Tuning a nanobody against a DUF5615 family PIN-like protein

The target is a DUF5615 family PIN-like protein from Ktedonobacterales; the sequence used may be one domain of it.

Target sequence: MAALYVDEGISRQLVIDLVAQGFVIVHALDLGPKGRHDTVLFREAQQRQTTIFTLNRADFLFLATAWQEWGLGNYFGIITPKPGKQPTPIVIAQTLLQYCRDTSSFINRIELF

Starting nanobody, numbered sequentially from its first residue: QVQLVESGGGLVQAGGSLRLSCAASGRTSGINVMGWFRQAPGKERESVAAIFEAIGFIHYADSVKGRFTISRDNSKNTVYLQMNSLKPEDTAVYYCAALVRLSKDSYRPRRYWGQGTQVTVSS

The two are predicted to dock like this:
Amino acid sequence: MAALYVDEGISRQLVIDLVAQGFVIVHALDLGPKGRHDTVLFREAQQRQTTIFTLNRADFLFLATAWQEWGLGNYFGIITPKPGKQPTPIVIAQTLLQYCRDTSSFINRIELF
Amino acid sequence: QVQLVESGGGLVQAGGSLRLSCAASGRTSGINVMGWFRQAPGKERESVAAIFEAIGFIHYADSVKGRFTISRDNSKNTVYLQMNSLKPEDTAVYYCAALVRLSKDSYRPRRYWGQGTQVTVSS
């Protein structure tokens, strides 16, 4: 239901499995070599009004702040680990599945797991 | 600490051009975004243009697109605003701004402002 962009730190096989279940997920590596840059991935997600699930908390939260500071508009949500946490692959997979099923709006929201 | 110093403002006839410069000094390694805001008399300060890091993402306010060009020196410490086809409504104090990450793990940037430089466009 909800579309998610996931950064390159997320397992490609996990994304393949979730897409096979009918979820809409775009992996950063599927955007080509230039889609791997945080600024490009962030920009693409805003153009598609898509929430970002990322392990790279600081870079994406900085970009969200800068986006709003210069009046570029809304961002469509960032889901990322809590500071000081290094979630296991199992926690990452469970959390990603949880947010794939979530139909609520994440506009201008930061979700910490 | 980061210090921002603007230059290049002044009085110009409508249709003319000016080039603003903003030199950053101090702890500049944490600067990820630089750009310009302006404030006309009786108005709120508004964004004009910004350049994000070395990958060259550039934003312009709709009111200046096609007339203004932001650029960056290869040294990464100076940004420029080339203002062409100036109109009286461009009259404002122009402020340089920078967003700086204080540490690798910080997502809460610190914003620094320059002192401002006056641009006056006469009709």

Every structure and every outcome here comes from a structure prediction model, and none has been tested at the bench.

Trial 1 makes two edits to the starting design, which serves as the first incumbent: R101Q/Y107P. Together they are predicted to be neutral. Both positions lie in CDR3. R101 forms a salt bridge with the target's D59 and also touches A58 and F62; Q101 keeps only F62. Y107 rests against L61, while P107 has no steady contact. New contacts elsewhere, such as the binder's A54 with H37, may offset these losses. The incumbent stays.

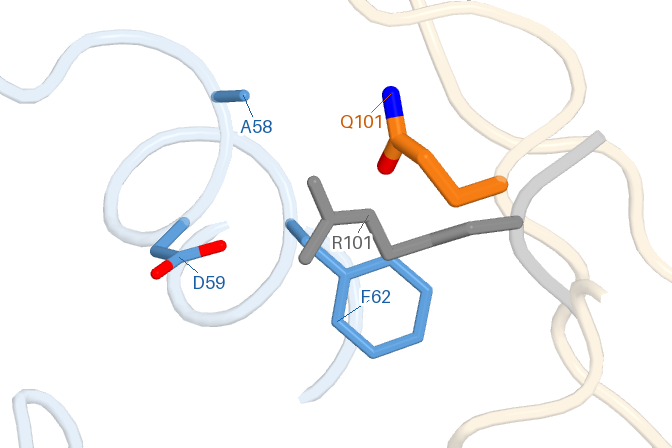
R101Q in trial 1, with the old side chain in gray, the new one in orange and the target's A58, D59 and F62 in blue. Each close-up shows one of several predicted models, with close polar atoms joined by dashes; the discussion ignores those that don't recur across predictions.

Trial 2 tests R101Q alone, and it too is predicted to be neutral. Again the uncharged glutamine gives up the salt bridge with D59 and the contact with A58 but stays against F62. The binder's F52 also picks up L72. Since losing a charge pair costs nothing noticeable, that salt bridge probably adds little to predicted binding. The starting design remains the incumbent.

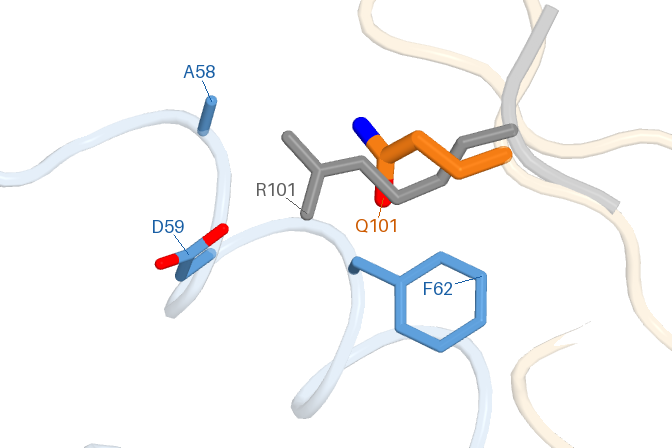
R101Q in trial 2, shown with the target's A58, D59 and F62.

Trial 3 changes another CDR3 arginine, R111Y, and is expected to hurt. In the incumbent, R111 makes a salt bridge with the target's E69. Tyrosine has no positive charge to offer that acid, and it is a bulky ring, so either property could be the problem. The model no longer places the binder with confidence, which leaves no reliable contacts to compare. The edit is dropped.

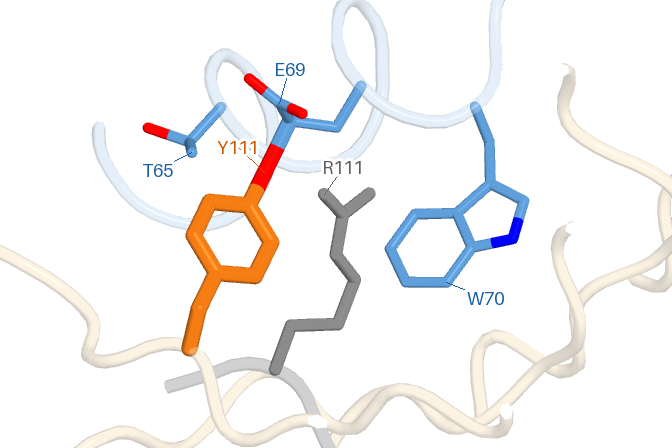
R111Y, shown with the target's T65, E69 and W70.

Trial 4 pairs G35N in CDR1 with L99Q in CDR3, and is predicted to be strongly deleterious. G35 only grazes the target's W70, whereas L99 nestles among F62, A66, E69 and W70. The pair leaves no trustworthy pose. Glutamine is a polar replacement for a greasy side chain in a largely hydrophobic spot, and asparagine adds bulk where there was none. Either could be to blame, and this trial cannot separate them. The incumbent is unchanged.

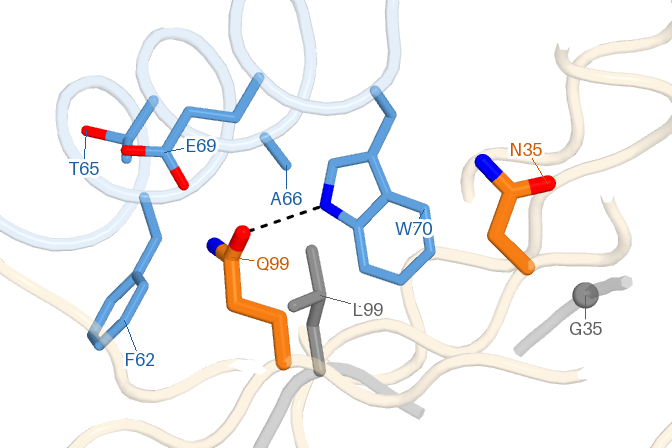
L99Q and G35N, shown with the target's F62, T65, A66, E69 and W70.

Trial 5 combines F52Y in CDR2 with Y107N in CDR3, and is expected to hurt. F52 sits against the target's L63 and A66, and Y107 against L61. Both edits bring more polarity to hydrophobic surroundings, which may be why confidence in the binding pose is lost, though the share owed to each is unknown. The starting design stays in place.

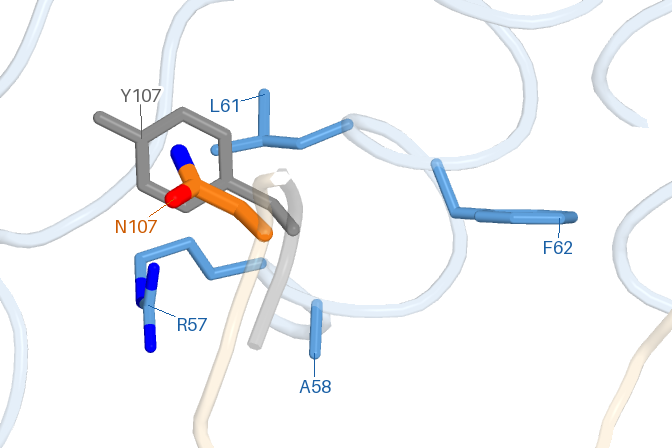
Y107N, shown with the target's R57, A58, L61 and F62.

Trial 6 makes the single edit F57Y in CDR2, predicted to be neutral. F57 touches the target's T39, R43, W67 and L72; Y57 holds on to R43 and W67. Nearby, F52 gains L72 and Y107 gains A58, while L99 loses F62. Tyrosine keeps the aromatic ring, which may be what matters most here. The incumbent does not change.

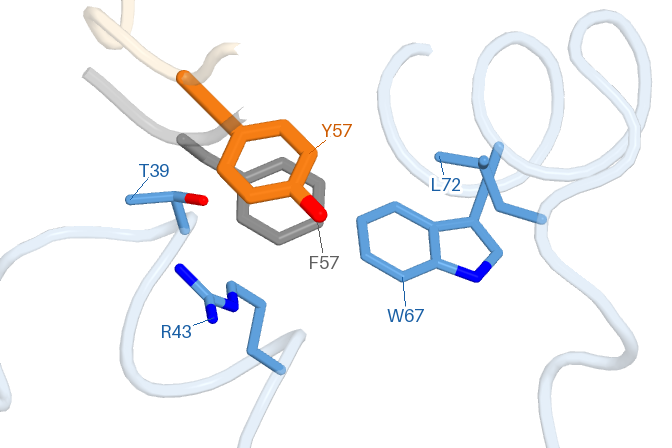
F57Y, shown with the target's T39, R43, W67 and L72.

Trial 7 edits CDR1 twice, N32T/G35V, and is expected to hurt. N32 rests on the target's F62, and G35 lies beside W70. With both changed, the model finds no dependable pose. Valine is larger than glycine, so crowding near W70 is a possible cause, but the threonine was not tested separately. The pair is set aside.

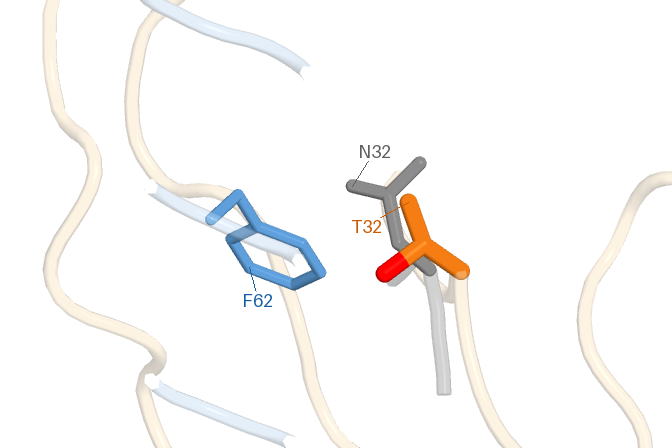
N32T, shown with the target's F62.

Trial 8 returns to CDR3 with Y107M, which is predicted to be neutral. Where Y107 meets only L61, the long, flexible M107 reaches R57, L61, P83 and L112 on the target. F52 also gains W67 and L99 gains T65, while F57 loses T39. The wider set of contacts brings no predicted advantage, and the contacts do not say why. The incumbent holds.

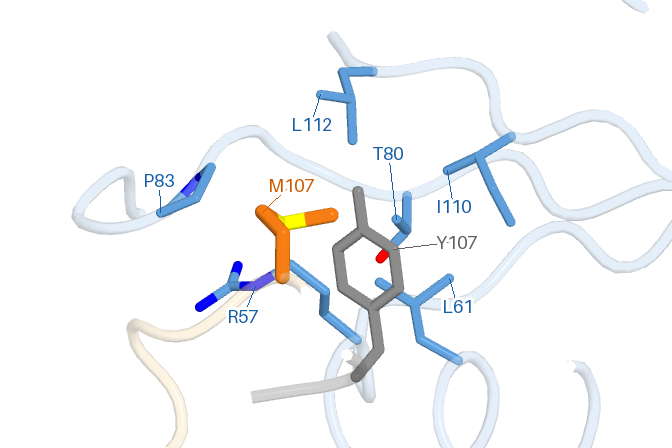
Y107M, with the old binder laid onto the new pose and the target's R57, L61, T80, P83, I110 and L112 drawn.

Trial 9 swaps a CDR2 residue, H59I, and is predicted to be neutral. Both the histidine and the isoleucine touch the target's L72. Isoleucine is the more hydrophobic match for a leucine, yet the contact is the same and so is the predicted result. The starting design is still the incumbent.

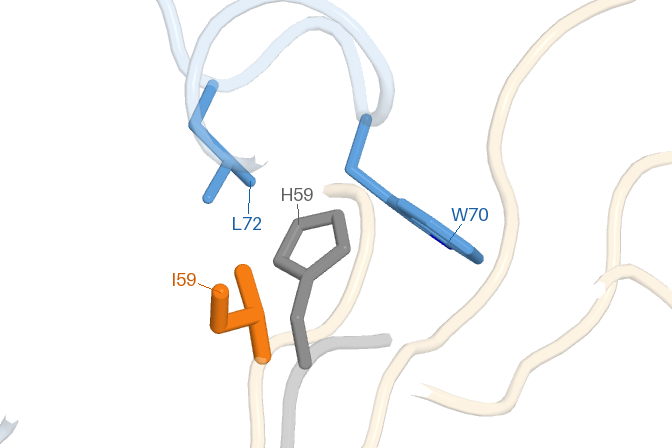
H59I, shown with the target's W70 and L72.

Trial 10 joins N32K in CDR1 to Y107P in CDR3, and is predicted to be beneficial. K32 keeps the contact with the target's F62, and P107 touches R57 as well as L61. Around them, F52 gains W67 and L72, A54 gains H37, and F57 gives up T39. The fuller contacts around F52 may contribute, but the gain belongs to the pair, since neither edit was tried alone. The design with K32 and P107 becomes the new incumbent.

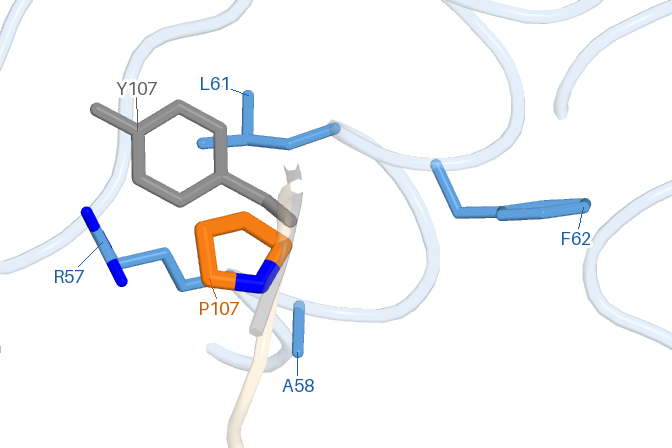
Y107P, shown with the target's R57, A58, L61 and F62.

Trial 11 alters two CDR3 positions of that design, A97V/P107N, and is expected to hurt. V97 still touches the target's W70, as A97 did, and H59 gains a hydrogen bond to the backbone of W70. N107, however, makes only faint contact with R57, A58, L61 and P83. That weakened contact may explain the loss, although the larger valine cannot be cleared. K32 and P107 carry on.

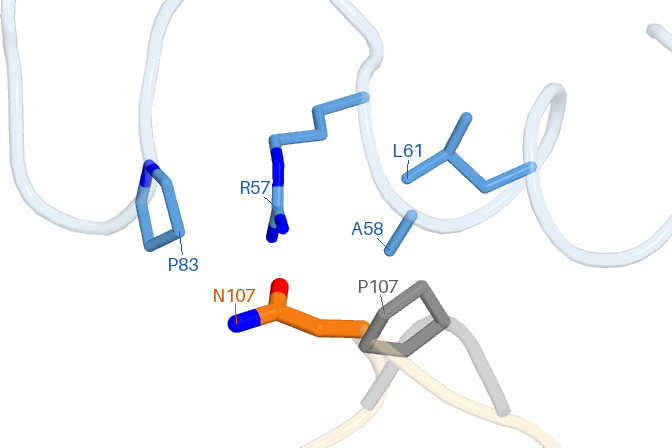
P107N, shown with the target's R57, A58, L61 and P83.

Trial 12 removes two positive charges from CDR3, R101Q/R111L, and is predicted to be beneficial. Both arginines hold salt bridges in the incumbent, R101 with the target's D59 and R111 with E69. Q101 instead hydrogen-bonds to the backbone of A58 and stays on F62, while L111 touches E69 and W70. P107 loses L61. R101Q was neutral alone in the starting design, so leucine's hydrophobic contact with W70 may matter more, though R111L was not isolated. Both edits join the incumbent.

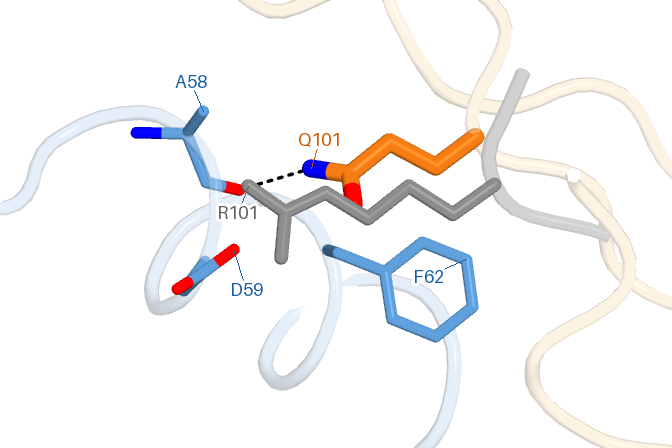
R101Q in trial 12, shown with the target's A58, D59 and F62.

Trial 13 makes one CDR3 edit, P109S, and is predicted to be beneficial. P109 touches the target's F62 and T65; the smaller S109 keeps only F62. Elsewhere, V33 loses F62 and Q101 loses its hydrogen bond to A58, but P107 takes up R57, A58 and L61. That renewed contact at P107 may be part of the gain, though the contacts do not settle it. S109 is carried forward.

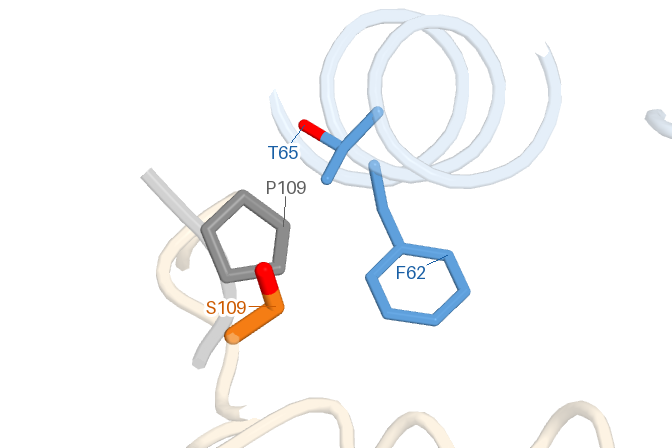
P109S, shown with the target's F62 and T65.

Trial 14 changes F52H in CDR2 and L111Q in CDR3, and is predicted to be strongly deleterious. F52 now sits among the target's L63, A66, W67 and L72, but H52 only skims T39 and L63. Q111 gains a hydrogen bond to W70 in place of L111's packing on E69 and W70. S47 loses its packing on W70, and A49 its backbone hydrogen bond there. Polar side chains seem a poor trade for hydrophobic ones here, though the two edits cannot be judged apart. The incumbent stays.

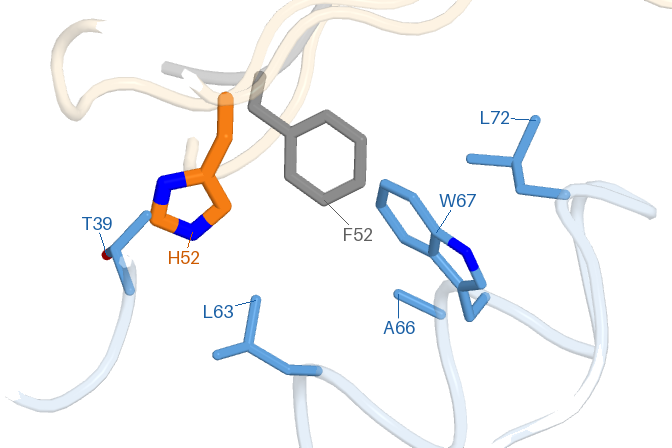
F52H, shown with the target's T39, L63, A66, W67 and L72.

Trial 15 pairs K32W in CDR1 with F52V in CDR2, and is expected to hurt badly. K32 touches the target's F62, and F52 fills the space by L63, A66, W67 and L72. No credible pose survives. Valine is smaller than phenylalanine and has no ring, so it may fill that space poorly; the bulky tryptophan could also be at fault. Neither edit is kept.

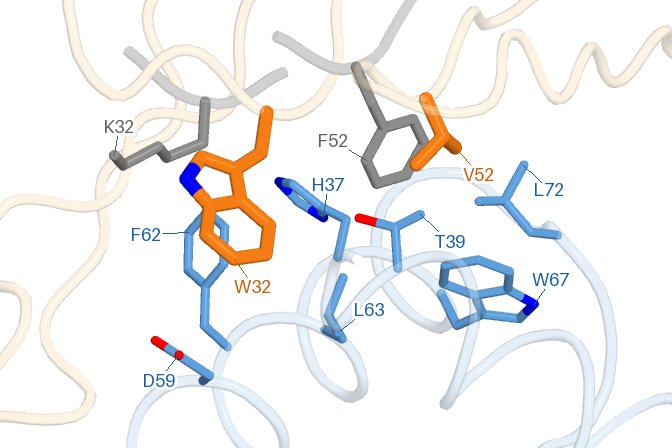
F52V and K32W, shown with the target's H37, T39, D59, F62, L63, W67 and L72.

Trial 16 tests G35W in CDR1 on its own, and it is predicted to be strongly deleterious. G35 barely meets the target's W70, and with tryptophan there the model loses its confident pose. Glycine has no side chain and tryptophan has the largest, so a clash or a shifted loop is a reasonable inference. The incumbent is untouched.

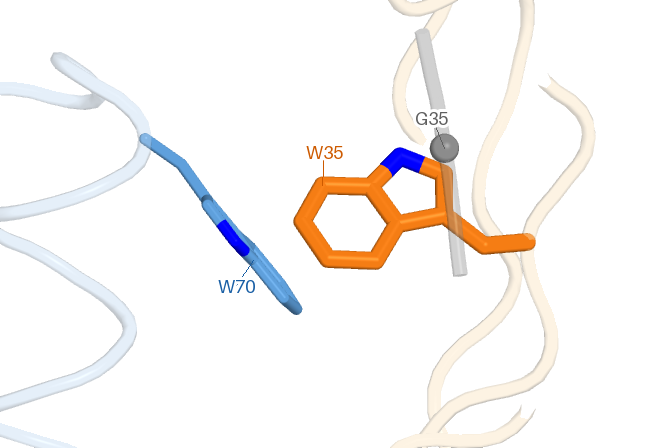
G35W, shown with the target's W70.

The best design overall is therefore the one from trial 13, which differs from the start by N32K/R101Q/Y107P/P109S/R111L. It is predicted to be far better than the starting design, with moderate confidence in its interface.

Final nanobody: QVQLVESGGGLVQAGGSLRLSCAASGRTSGIKVMGWFRQAPGKERESVAAIFEAIGFIHYADSVKGRFTISRDNSKNTVYLQMNSLKPEDTAVYYCAALVQLSKDSPRSRLYWGQGTQVTVSS

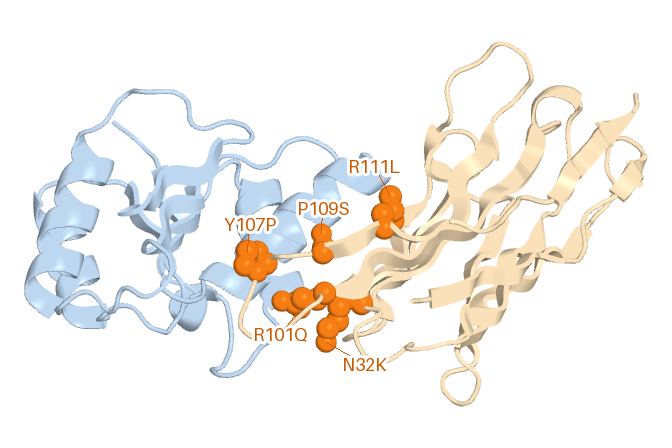
The whole final complex, with the target in pale blue, the binder in pale orange and the side chains that differ from the start as orange spheres.

What this target appears to want is a mostly hydrophobic surface built around its W70 and F62. In the final model, V33, F37, S47, A49, A50, A97, L99 and L111 all meet W70. Of these, only 97, 99 and 111 were edited, so the value of the others is inferred from contacts alone.

In CDR2, the predictions favor phenylalanine at 52, against L63, A66, W67 and L72. Tyrosine, histidine and valine there all came in losing pairs, so the case is suggestive rather than proven. Position 57 accepts either phenylalanine or tyrosine, and 59 either histidine or isoleucine.

In CDR3, a hydrophobic residue at 99 looks worth keeping, though glutamine was tried only alongside G35N. Position 111 favors leucine over tyrosine or glutamine, with only the tyrosine tested alone. Position 101 does not need its arginine, 107 tolerates tyrosine, methionine or proline but fared poorly with asparagine in two pairs, and 109 favors serine over proline.

In CDR1, lysine at 32 belongs to a winning pair and keeps contact with F62. Position 35 is best left as glycine: tryptophan failed alone, and asparagine and valine failed in pairs. The main things to avoid are bulk at 35 and polar replacements where the binder meets the target's hydrophobic side chains. Salt bridges to D59 and E69 appear dispensable, provided the replacement suits its surroundings.